Biochemist: The target is Peptidase C26 from Actinomycetes, at a mostly helical site where leucines, alanines and aromatic rings lie beside arginines and an aspartate. How does a binder cover the greasy parts while accommodating those charges?

The target sequence is: MNSHRPTLLISNVLPARPGDPAYNAICMRLWDRLLSAALPTWHVVREYAQEDGPEGARLRVRGADAIVVMGGEDVHPSLYGRPQGYEGEGRHWYRADLGQLALIDHARATGTPLLGICRGMQLINVAFGGTLEQHIEGAEGTHTNPLILTDHRFVRHGVRVAAGMELYRALGPLLTGASTVVSSAHHQRVDAPGEGLAVCATAEDGTVEAVEHRDAPIIGVQWHPEDPAADIDQLRALLAHLDARRAPRLERVSTTLAA

The starting nanobody is: ELQLVESGGGLVQAGGSLTVSCAASGRTFGLYDFGWSRQAPGKERELVAGIDVFGDTNYADTVKGRFTISRDNAKNTLYLQMNSLKPEDTAMYYCAAKHFLDRTNEFEYWGQGTQVTVSG

A model of the two together, with the target as the first chain:
Amino acid sequence: MNSHRPTLLISNVLPARPGDPAYNAICMRLWDRLLSAALPTWHVVREYAQEDGPEGARLRVRGADAIVVMGGEDVHPSLYGRPQGYEGEGRHWYRADLGQLALIDHARATGTPLLGICRGMQLINVAFGGTLEQHIEGAEGTHTNPLILTDHRFVRHGVRVAAGMELYRALGPLLTGASTVVSSAHHQRVDAPGEGLAVCATAEDGTVEAVEHRDAPIIGVQWHPEDPAADIDQLRALLAHLDARRAPRLERVSTTLAA
Amino acid sequence: ELQLVESGGGLVQAGGSLTVSCAASGRTFGLYDFGWSRQAPGKERELVAGIDVFGDTNYADTVKGRFTISRDNAKNTLYLQMNSLKPEDTAMYYCAAKHFLDRTNEFEYWGQGTQVTVSG
């Protein structure tokens, strides 16, 4: 008899970027890895935030028991009060930003567990009023591989995970001395953490590598646990932690005027 | 920290139209839900229109179909277009804001208001 699996909503920015097969190939490899780790225990629903927008995201998330917001291009700088035109500036998908903000809002309002990966962590930070450093000076070789699009190899570096926090509980057996090695591909990082967020992992250079909300079951990691070359047990532990954090959902209290 | 300044109020004839504006500064405009409230002399404050960060709107029944709330995130400005005005719309109109992740039912920031007077 088939068991009833909880539903995991996984949000990507787009199904493909026209004219960018190298980027599409990396996105597919990361998706395939995450999907393979989730399928044994989750019923997976995929959404594309640029196509869905906030209205579509709110519809799709109603049945979700947990949420993953995957990586992608740069968060639009207007969302953290900074100008465009910075070094290394990636593409912006503003409708996707709004769609994924709606997922974070849902997680905050209902207690639905949410994991943000890479850009997903940065968007969590921005949603809570934090800021991003728009381009890490010296990021190549430290936080991203200059040939990642051709070699598909991430930079590997250590992170230290703060004891006594939810991320530490999720990864504990996999840590060595509160540390682990992670796969990295990002040129931006958290500048000021958002309200209600606590830093729960850092790199040796002081880069914020993970944040978690003090009250809501929301965690973001800056690295890529879904890199095919990474230890899949870390990805499985993060997904198991989402399952463990599920609680009865509360109905949202309306703050709008009666029509 | 978030500062809200209304403008555009004035005297208008019944059946006329008026747009009031609210300029916001001090925080990132695009992460706030906004509303317009009004208070007539001797009456309680009434929220007449709301708009969230995603652009979804809601209206009080007394203004539905006549008033339109909008936001321009590039200009950090909130608008209320009021058409088919009635003497009953005479009030001080206030701009209000809350962060979109704030789970309370209360606006956190308020402007000083702009007077709209509808003569009939």

Structural biologist: The structures and effects I describe come from computation, so they are plausible predictions that no measurement has confirmed. Numbering runs sequentially along each chain, with no antibody scheme. Each variant is compared with its parent, the best design so far.

Biochemist: Which is predicted to bind more tightly, the F54Q variant or the parent?

Structural biologist: The parent, by far. In the binder's CDR2, Phe54 rests against target Pro54, Arg58, Leu98, Leu101 and Ala102. Glutamine leaves no reliable binding pose, probably because a polar amide is a poor partner for that largely nonpolar patch.

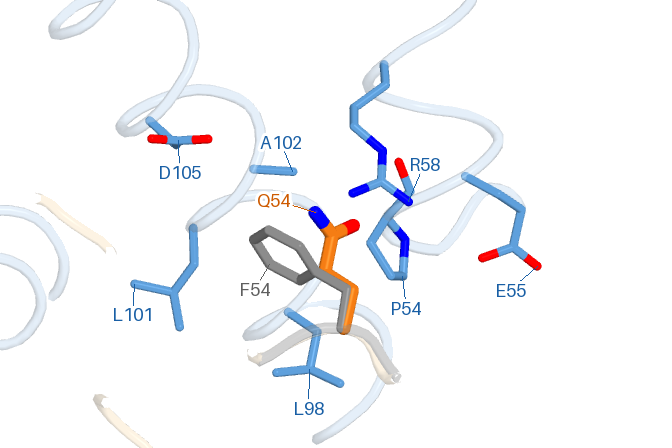
F54Q overlaid on the parent's pose, with the old side chain gray, the new one orange, and target residues including Pro54, Arg58 and Leu98 blue. Only one of the repeated predictions is pictured each time, with dashes for its possible hydrogen bonds; the text follows the consensus of the predictions, so the two can differ.

Biochemist: Would you rate the binder's L101V as positive, negative or null for affinity?

Structural biologist: Strongly negative, the prediction says. This CDR3 leucine touches target Asp105, Ala127 and Phe128. Valine meets Ala102 and Asp105 in a different pose, suggesting that it is too short to hold the original arrangement.

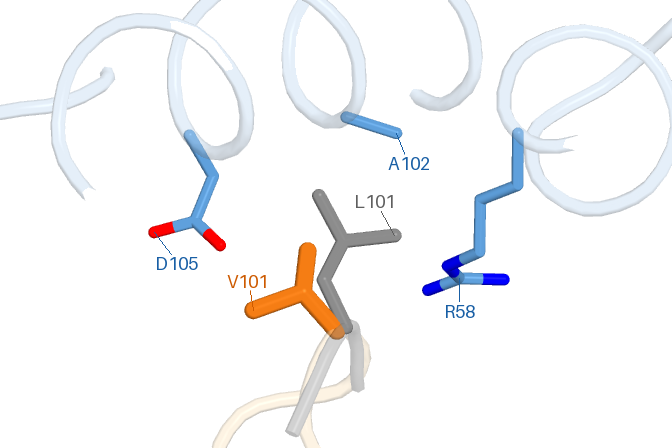
L101V near target Arg58, Ala102 and Asp105, with the parent overlaid on the new pose.

Biochemist: Is binding gained or reduced with L101F?

Structural biologist: Reduced, as modelled. Phenylalanine keeps leucine's partners and adds packing and a backbone hydrogen bond with target Arg108. But the binder shifts. Its Asn73 gains a hydrogen bond to target Tyr94, while its Asp52 and Phe54 lose target Arg58 and its Leu47 loses target Leu257. Fitting the larger ring may cost more than it earns.

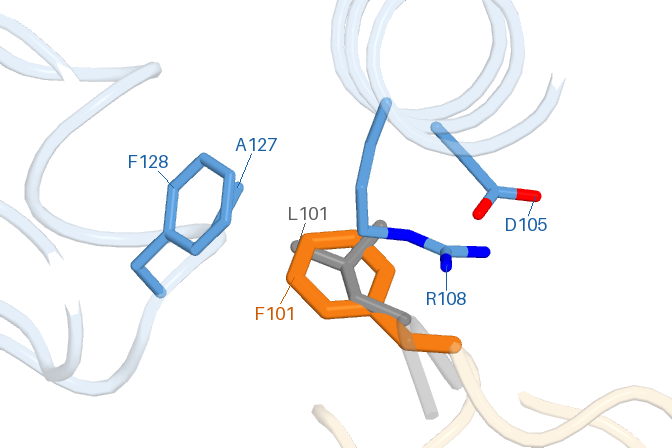
L101F beside target Asp105, Arg108, Ala127 and Phe128.

Biochemist: What's the verdict on F100V?

Structural biologist: Unfavourable, with much weaker predicted binding. Phe100 in CDR3 lies against target Leu101, Asp105 and Ala127, and with valine the binder cannot be placed with confidence. A small branched side chain presumably fills too little of that space.

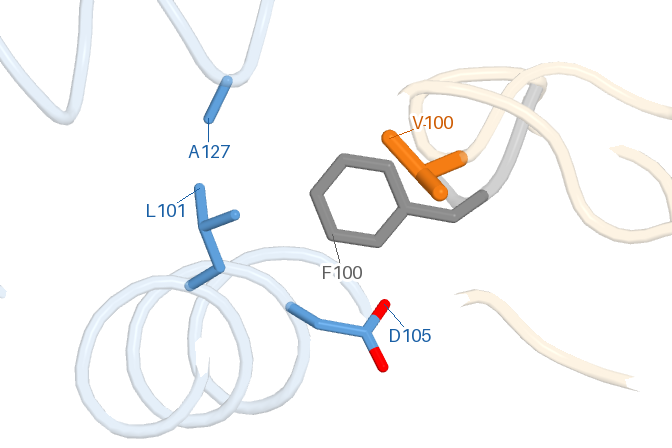
F100V overlaid on the parent's pose, beside target Leu101, Asp105 and Ala127.

Biochemist: Does Y59L help, hurt or make no difference?

Structural biologist: It makes little computed difference. Neither residue at this CDR2 position steadily touches the target, and binder Leu47 loses target Leu257 without evident cost. The starting design remains the parent.

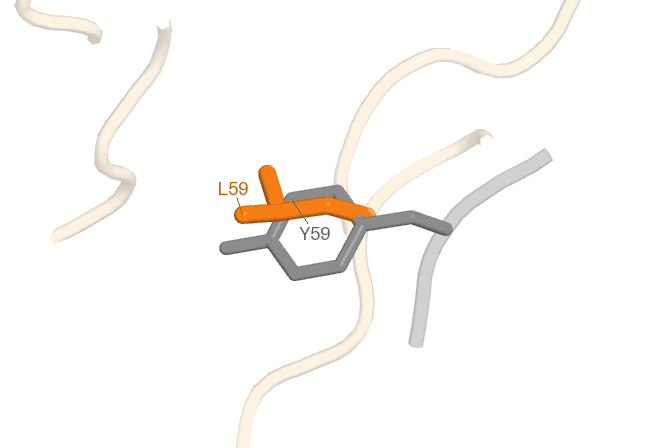
Y59L, with no target residue near enough to draw.

Biochemist: I'm curious whether F54N leaves the target bound more firmly.

Structural biologist: No, far less firmly in the prediction. Asparagine gives no dependable pose. Short and polar, it seems unable to replace the ring against target Leu98, Leu101 and their neighbours.

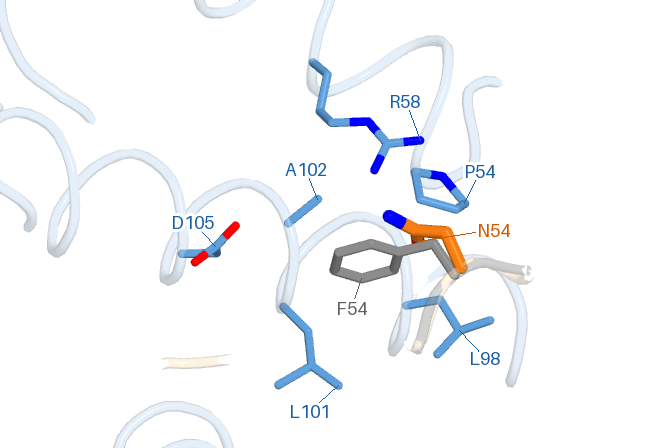
F54N overlaid on the parent's pose, near target Pro54, Arg58, Leu98 and Leu101.

Biochemist: Compare F54Y with the parent. Which should bind more tightly?

Structural biologist: The parent, by a wide computed margin. Tyrosine retains the ring, yet no convincing pose emerges. I infer that the patch around target Pro54, Leu98 and Ala102 lacks either room or a hydrogen-bonding partner for the hydroxyl.

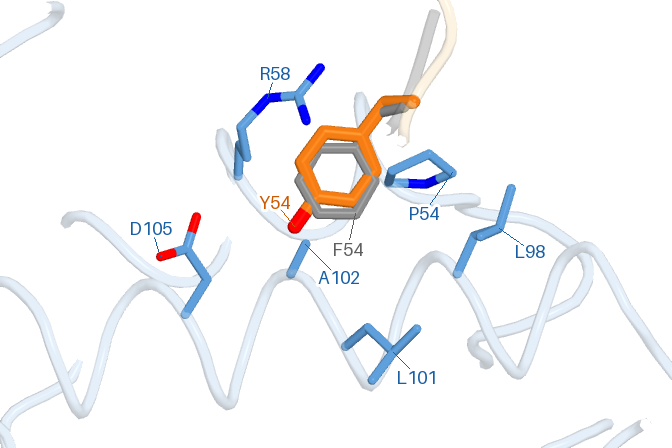
F54Y among target Pro54, Arg58, Leu98, Leu101 and Ala102.

Biochemist: Is G30P positive, negative or null for affinity?

Structural biologist: Positive, as predicted. Gly30 in CDR1 has no lasting target contact, whereas proline grazes target Ser78, Leu79 and Tyr94. Proline also restricts the backbone, which may lower the cost of ordering the loop. The gain comes although binder Arg103 loses its salt bridge to target Asp105. This variant becomes the parent.

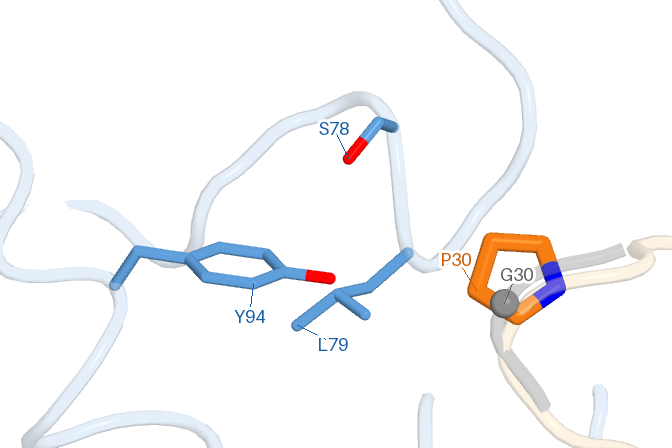
G30P beside target Ser78, Leu79 and Tyr94.

Biochemist: Does D33N strengthen or reduce binding?

Structural biologist: It strengthens predicted binding. The change removes a negative charge from CDR1 while keeping nearly the same shape. Neither residue consistently touches the target, so contacts don't explain the gain. Asn33 is carried forward with Pro30.

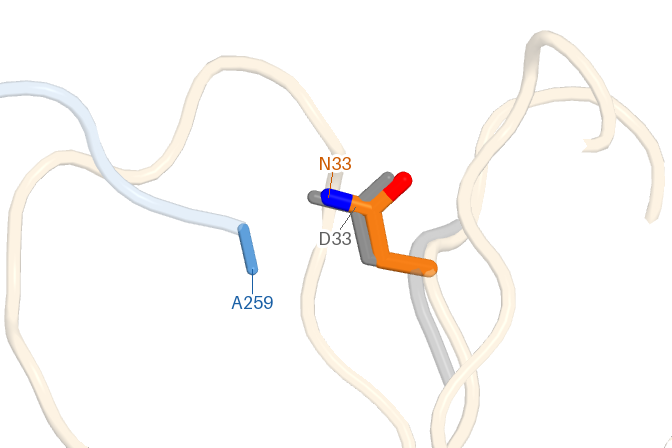
D33N with target Ala259.

Biochemist: What's your verdict on F54L?

Structural biologist: Very unfavourable for modelled binding. The binder adopts another pose, with leucine against target Tyr94 and Leu98 and away from Pro54, Arg58, Leu101 and Ala102. Hydrophobicity alone appears insufficient, and the ring's flat shape probably matters too.

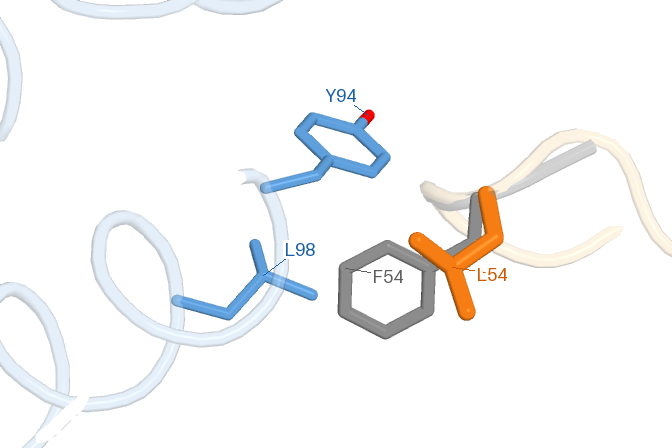
F54L near target Tyr94 and Leu98, with the parent overlaid on the new pose.

Biochemist: Rate N33P: helps, hurts or neutral?

Structural biologist: It hurts predicted binding badly. Position 33 still makes no steady contact, but binder Arg27 loses a salt bridge to target Glu195, and binder Leu31 leaves target Val126. Proline may distort CDR1 here, since it constrains the backbone and lacks an amide hydrogen.

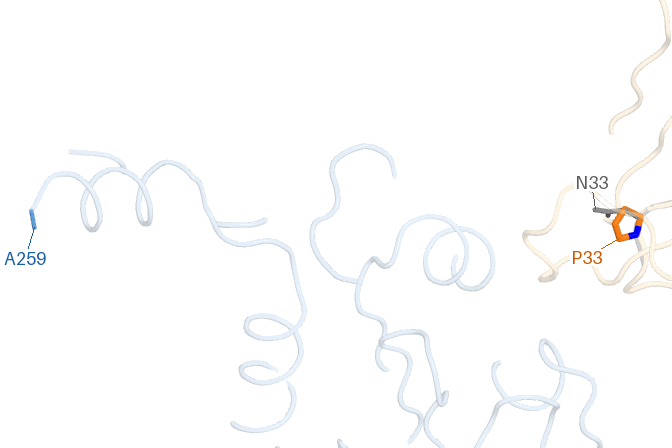
N33P with target Ala259.

Biochemist: Do R27K and R103W together hold the target more firmly than the parent does?

Structural biologist: No, less firmly, as computed. In CDR1, Lys27 fails to keep arginine's salt bridge to target Glu195. In CDR3, Arg103 lies against target Arg108 and Ala109, whereas tryptophan meets Ala109 and Thr255. Binder Leu101 also loses target Ile104 and Arg108. Either change, or both, could be responsible.

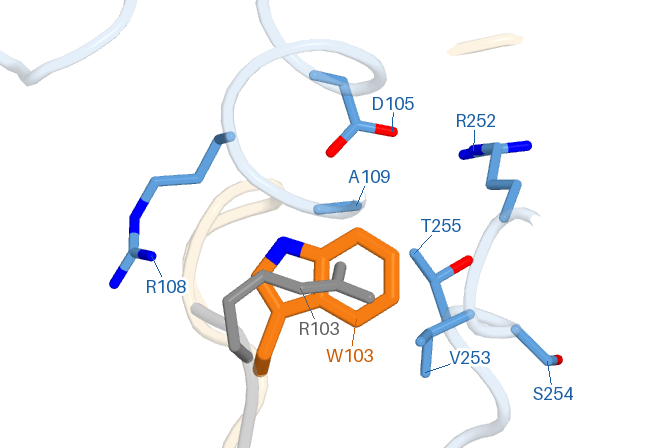
R103W among target residues including Arg108, Ala109 and Thr255.

Biochemist: Which binds more tightly, the parent or a variant with T28P and V53I?

Structural biologist: The variant, in the prediction. Pro28 in CDR1 keeps threonine's contacts with target Leu79 and Tyr80. In CDR2, Val53 only brushes target Leu98, while isoleucine also brushes Leu101. Binder Leu31 gains contact with target Leu79. A stiffer loop or extra nonpolar coverage could explain it, but neither change can be credited alone. Both enter the parent.

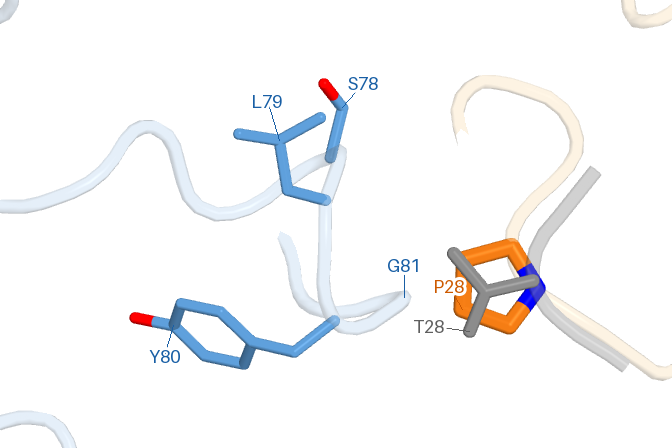
T28P beside target Ser78, Leu79, Tyr80 and Gly81.

Biochemist: How do you rate L31R for affinity: positive, negative or null?

Structural biologist: Negative is the prediction. Arginine keeps this CDR1 leucine's contacts with target Leu79 and Val126, reaches Gly129, and hydrogen-bonds to the backbone of those residues and Gly130. However, binder Pro28 loses target Leu79, and binder Phe100 loses target Asp105. The new bonds may not repay that lost packing and the cost of stripping water from a charge.

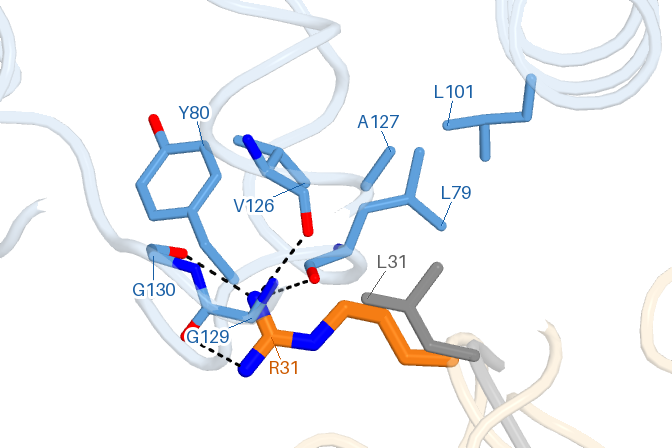
L31R near target Leu79, Val126, Gly129 and Gly130.

Biochemist: Is binding gained or reduced with R103P?

Structural biologist: Neither, as predicted binding is about the same. Arginine's packing against target Arg108 and Ala109 gives way to a light touch on Arg108. Binder Leu101 gains a backbone hydrogen bond with target Arg108, which may compensate. The parent keeps Arg103.

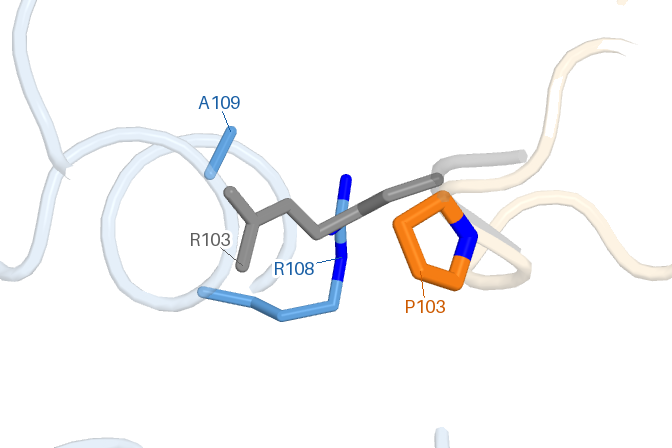
R103P beside target Arg108 and Ala109.

Biochemist: And the verdict on F54I?

Structural biologist: Unfavourable, with far weaker binding expected. Isoleucine retains target Pro54 and Arg58 but loses Leu98, Leu101 and Ala102, and binder Leu31 comes off target Leu79. The branched side chain apparently cannot span the patch as the ring does.

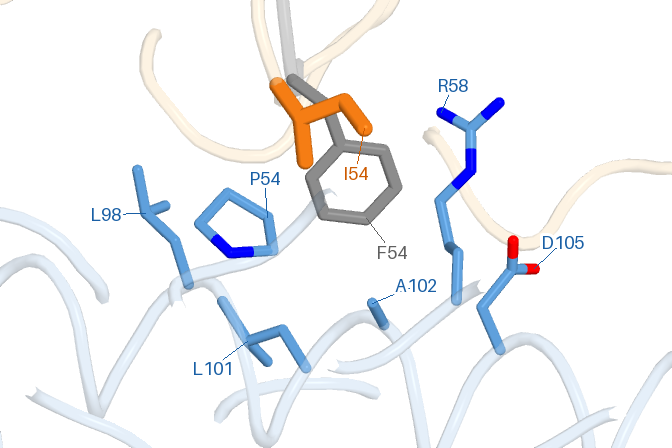
F54I among target Pro54, Arg58, Leu98, Leu101 and Ala102.

Biochemist: Does F100I help, hurt or leave things unchanged?

Structural biologist: It hurts computed binding severely. Phenylalanine's contacts with target Leu101, Asp105 and Ala127 disappear, and isoleucine meets Leu98 in a different pose. As with valine, a branched aliphatic group seems a poor substitute for the ring.

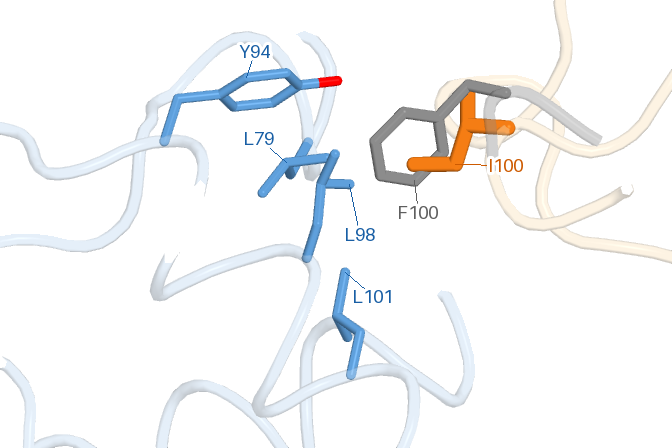
F100I near target Leu79, Tyr94, Leu98 and Leu101, with the parent overlaid on the new pose.

Biochemist: Which design comes out best overall?

Structural biologist: The one carrying T28P, G30P, D33N and V53I. It is predicted to bind far better than the start, with a confidently modelled interface.

Its sequence is: ELQLVESGGGLVQAGGSLTVSCAASGRPFPLYNFGWSRQAPGKERELVAGIDIFGDTNYADTVKGRFTISRDNAKNTLYLQMNSLKPEDTAMYYCAAKHFLDRTNEFEYWGQGTQVTVSG

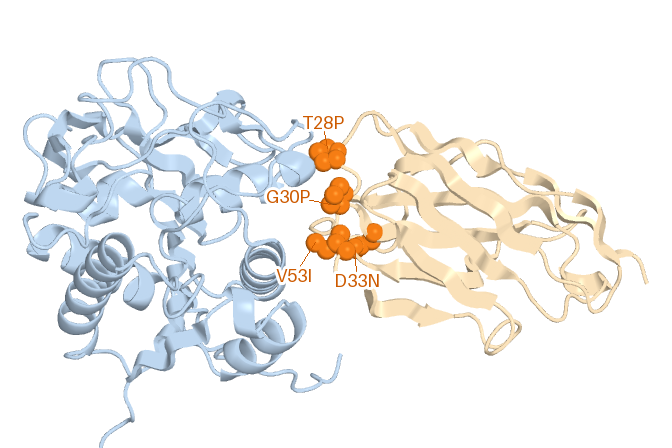
The final complex, with the target pale blue, the binder pale orange, and side chains that differ from the start as orange spheres.

Biochemist: So what does this target want from a binder?

Structural biologist: The predictions favour closely fitted hydrophobic side chains. Binder Phe54 spans the patch from target Pro54 and Arg58 to Leu98, Leu101 and Ala102. Binder Phe100 covers target Leu101, Asp105 and Ala127, and binder Leu101 reaches Ala127 and Phe128. Around them, binder Asp56 forms a salt bridge with target Arg58, and binder His99 hydrogen-bonds to the backbone of target Ala127, though no variant tests either.

In CDR1, they favour Pro30 and Leu31 near target Leu79, and asparagine at 33. Pro28 and the CDR2 residue Ile53 are supported only as a pair. Binder position 59 tolerates leucine, and 103 tolerates proline.

They argue against polar, aliphatic or tyrosine replacements at binder position 54, valine or isoleucine at 100, valine or phenylalanine at 101, arginine at 31, and proline at 33. Extra hydrogen bonds are no assurance of better predicted binding when packing is lost elsewhere.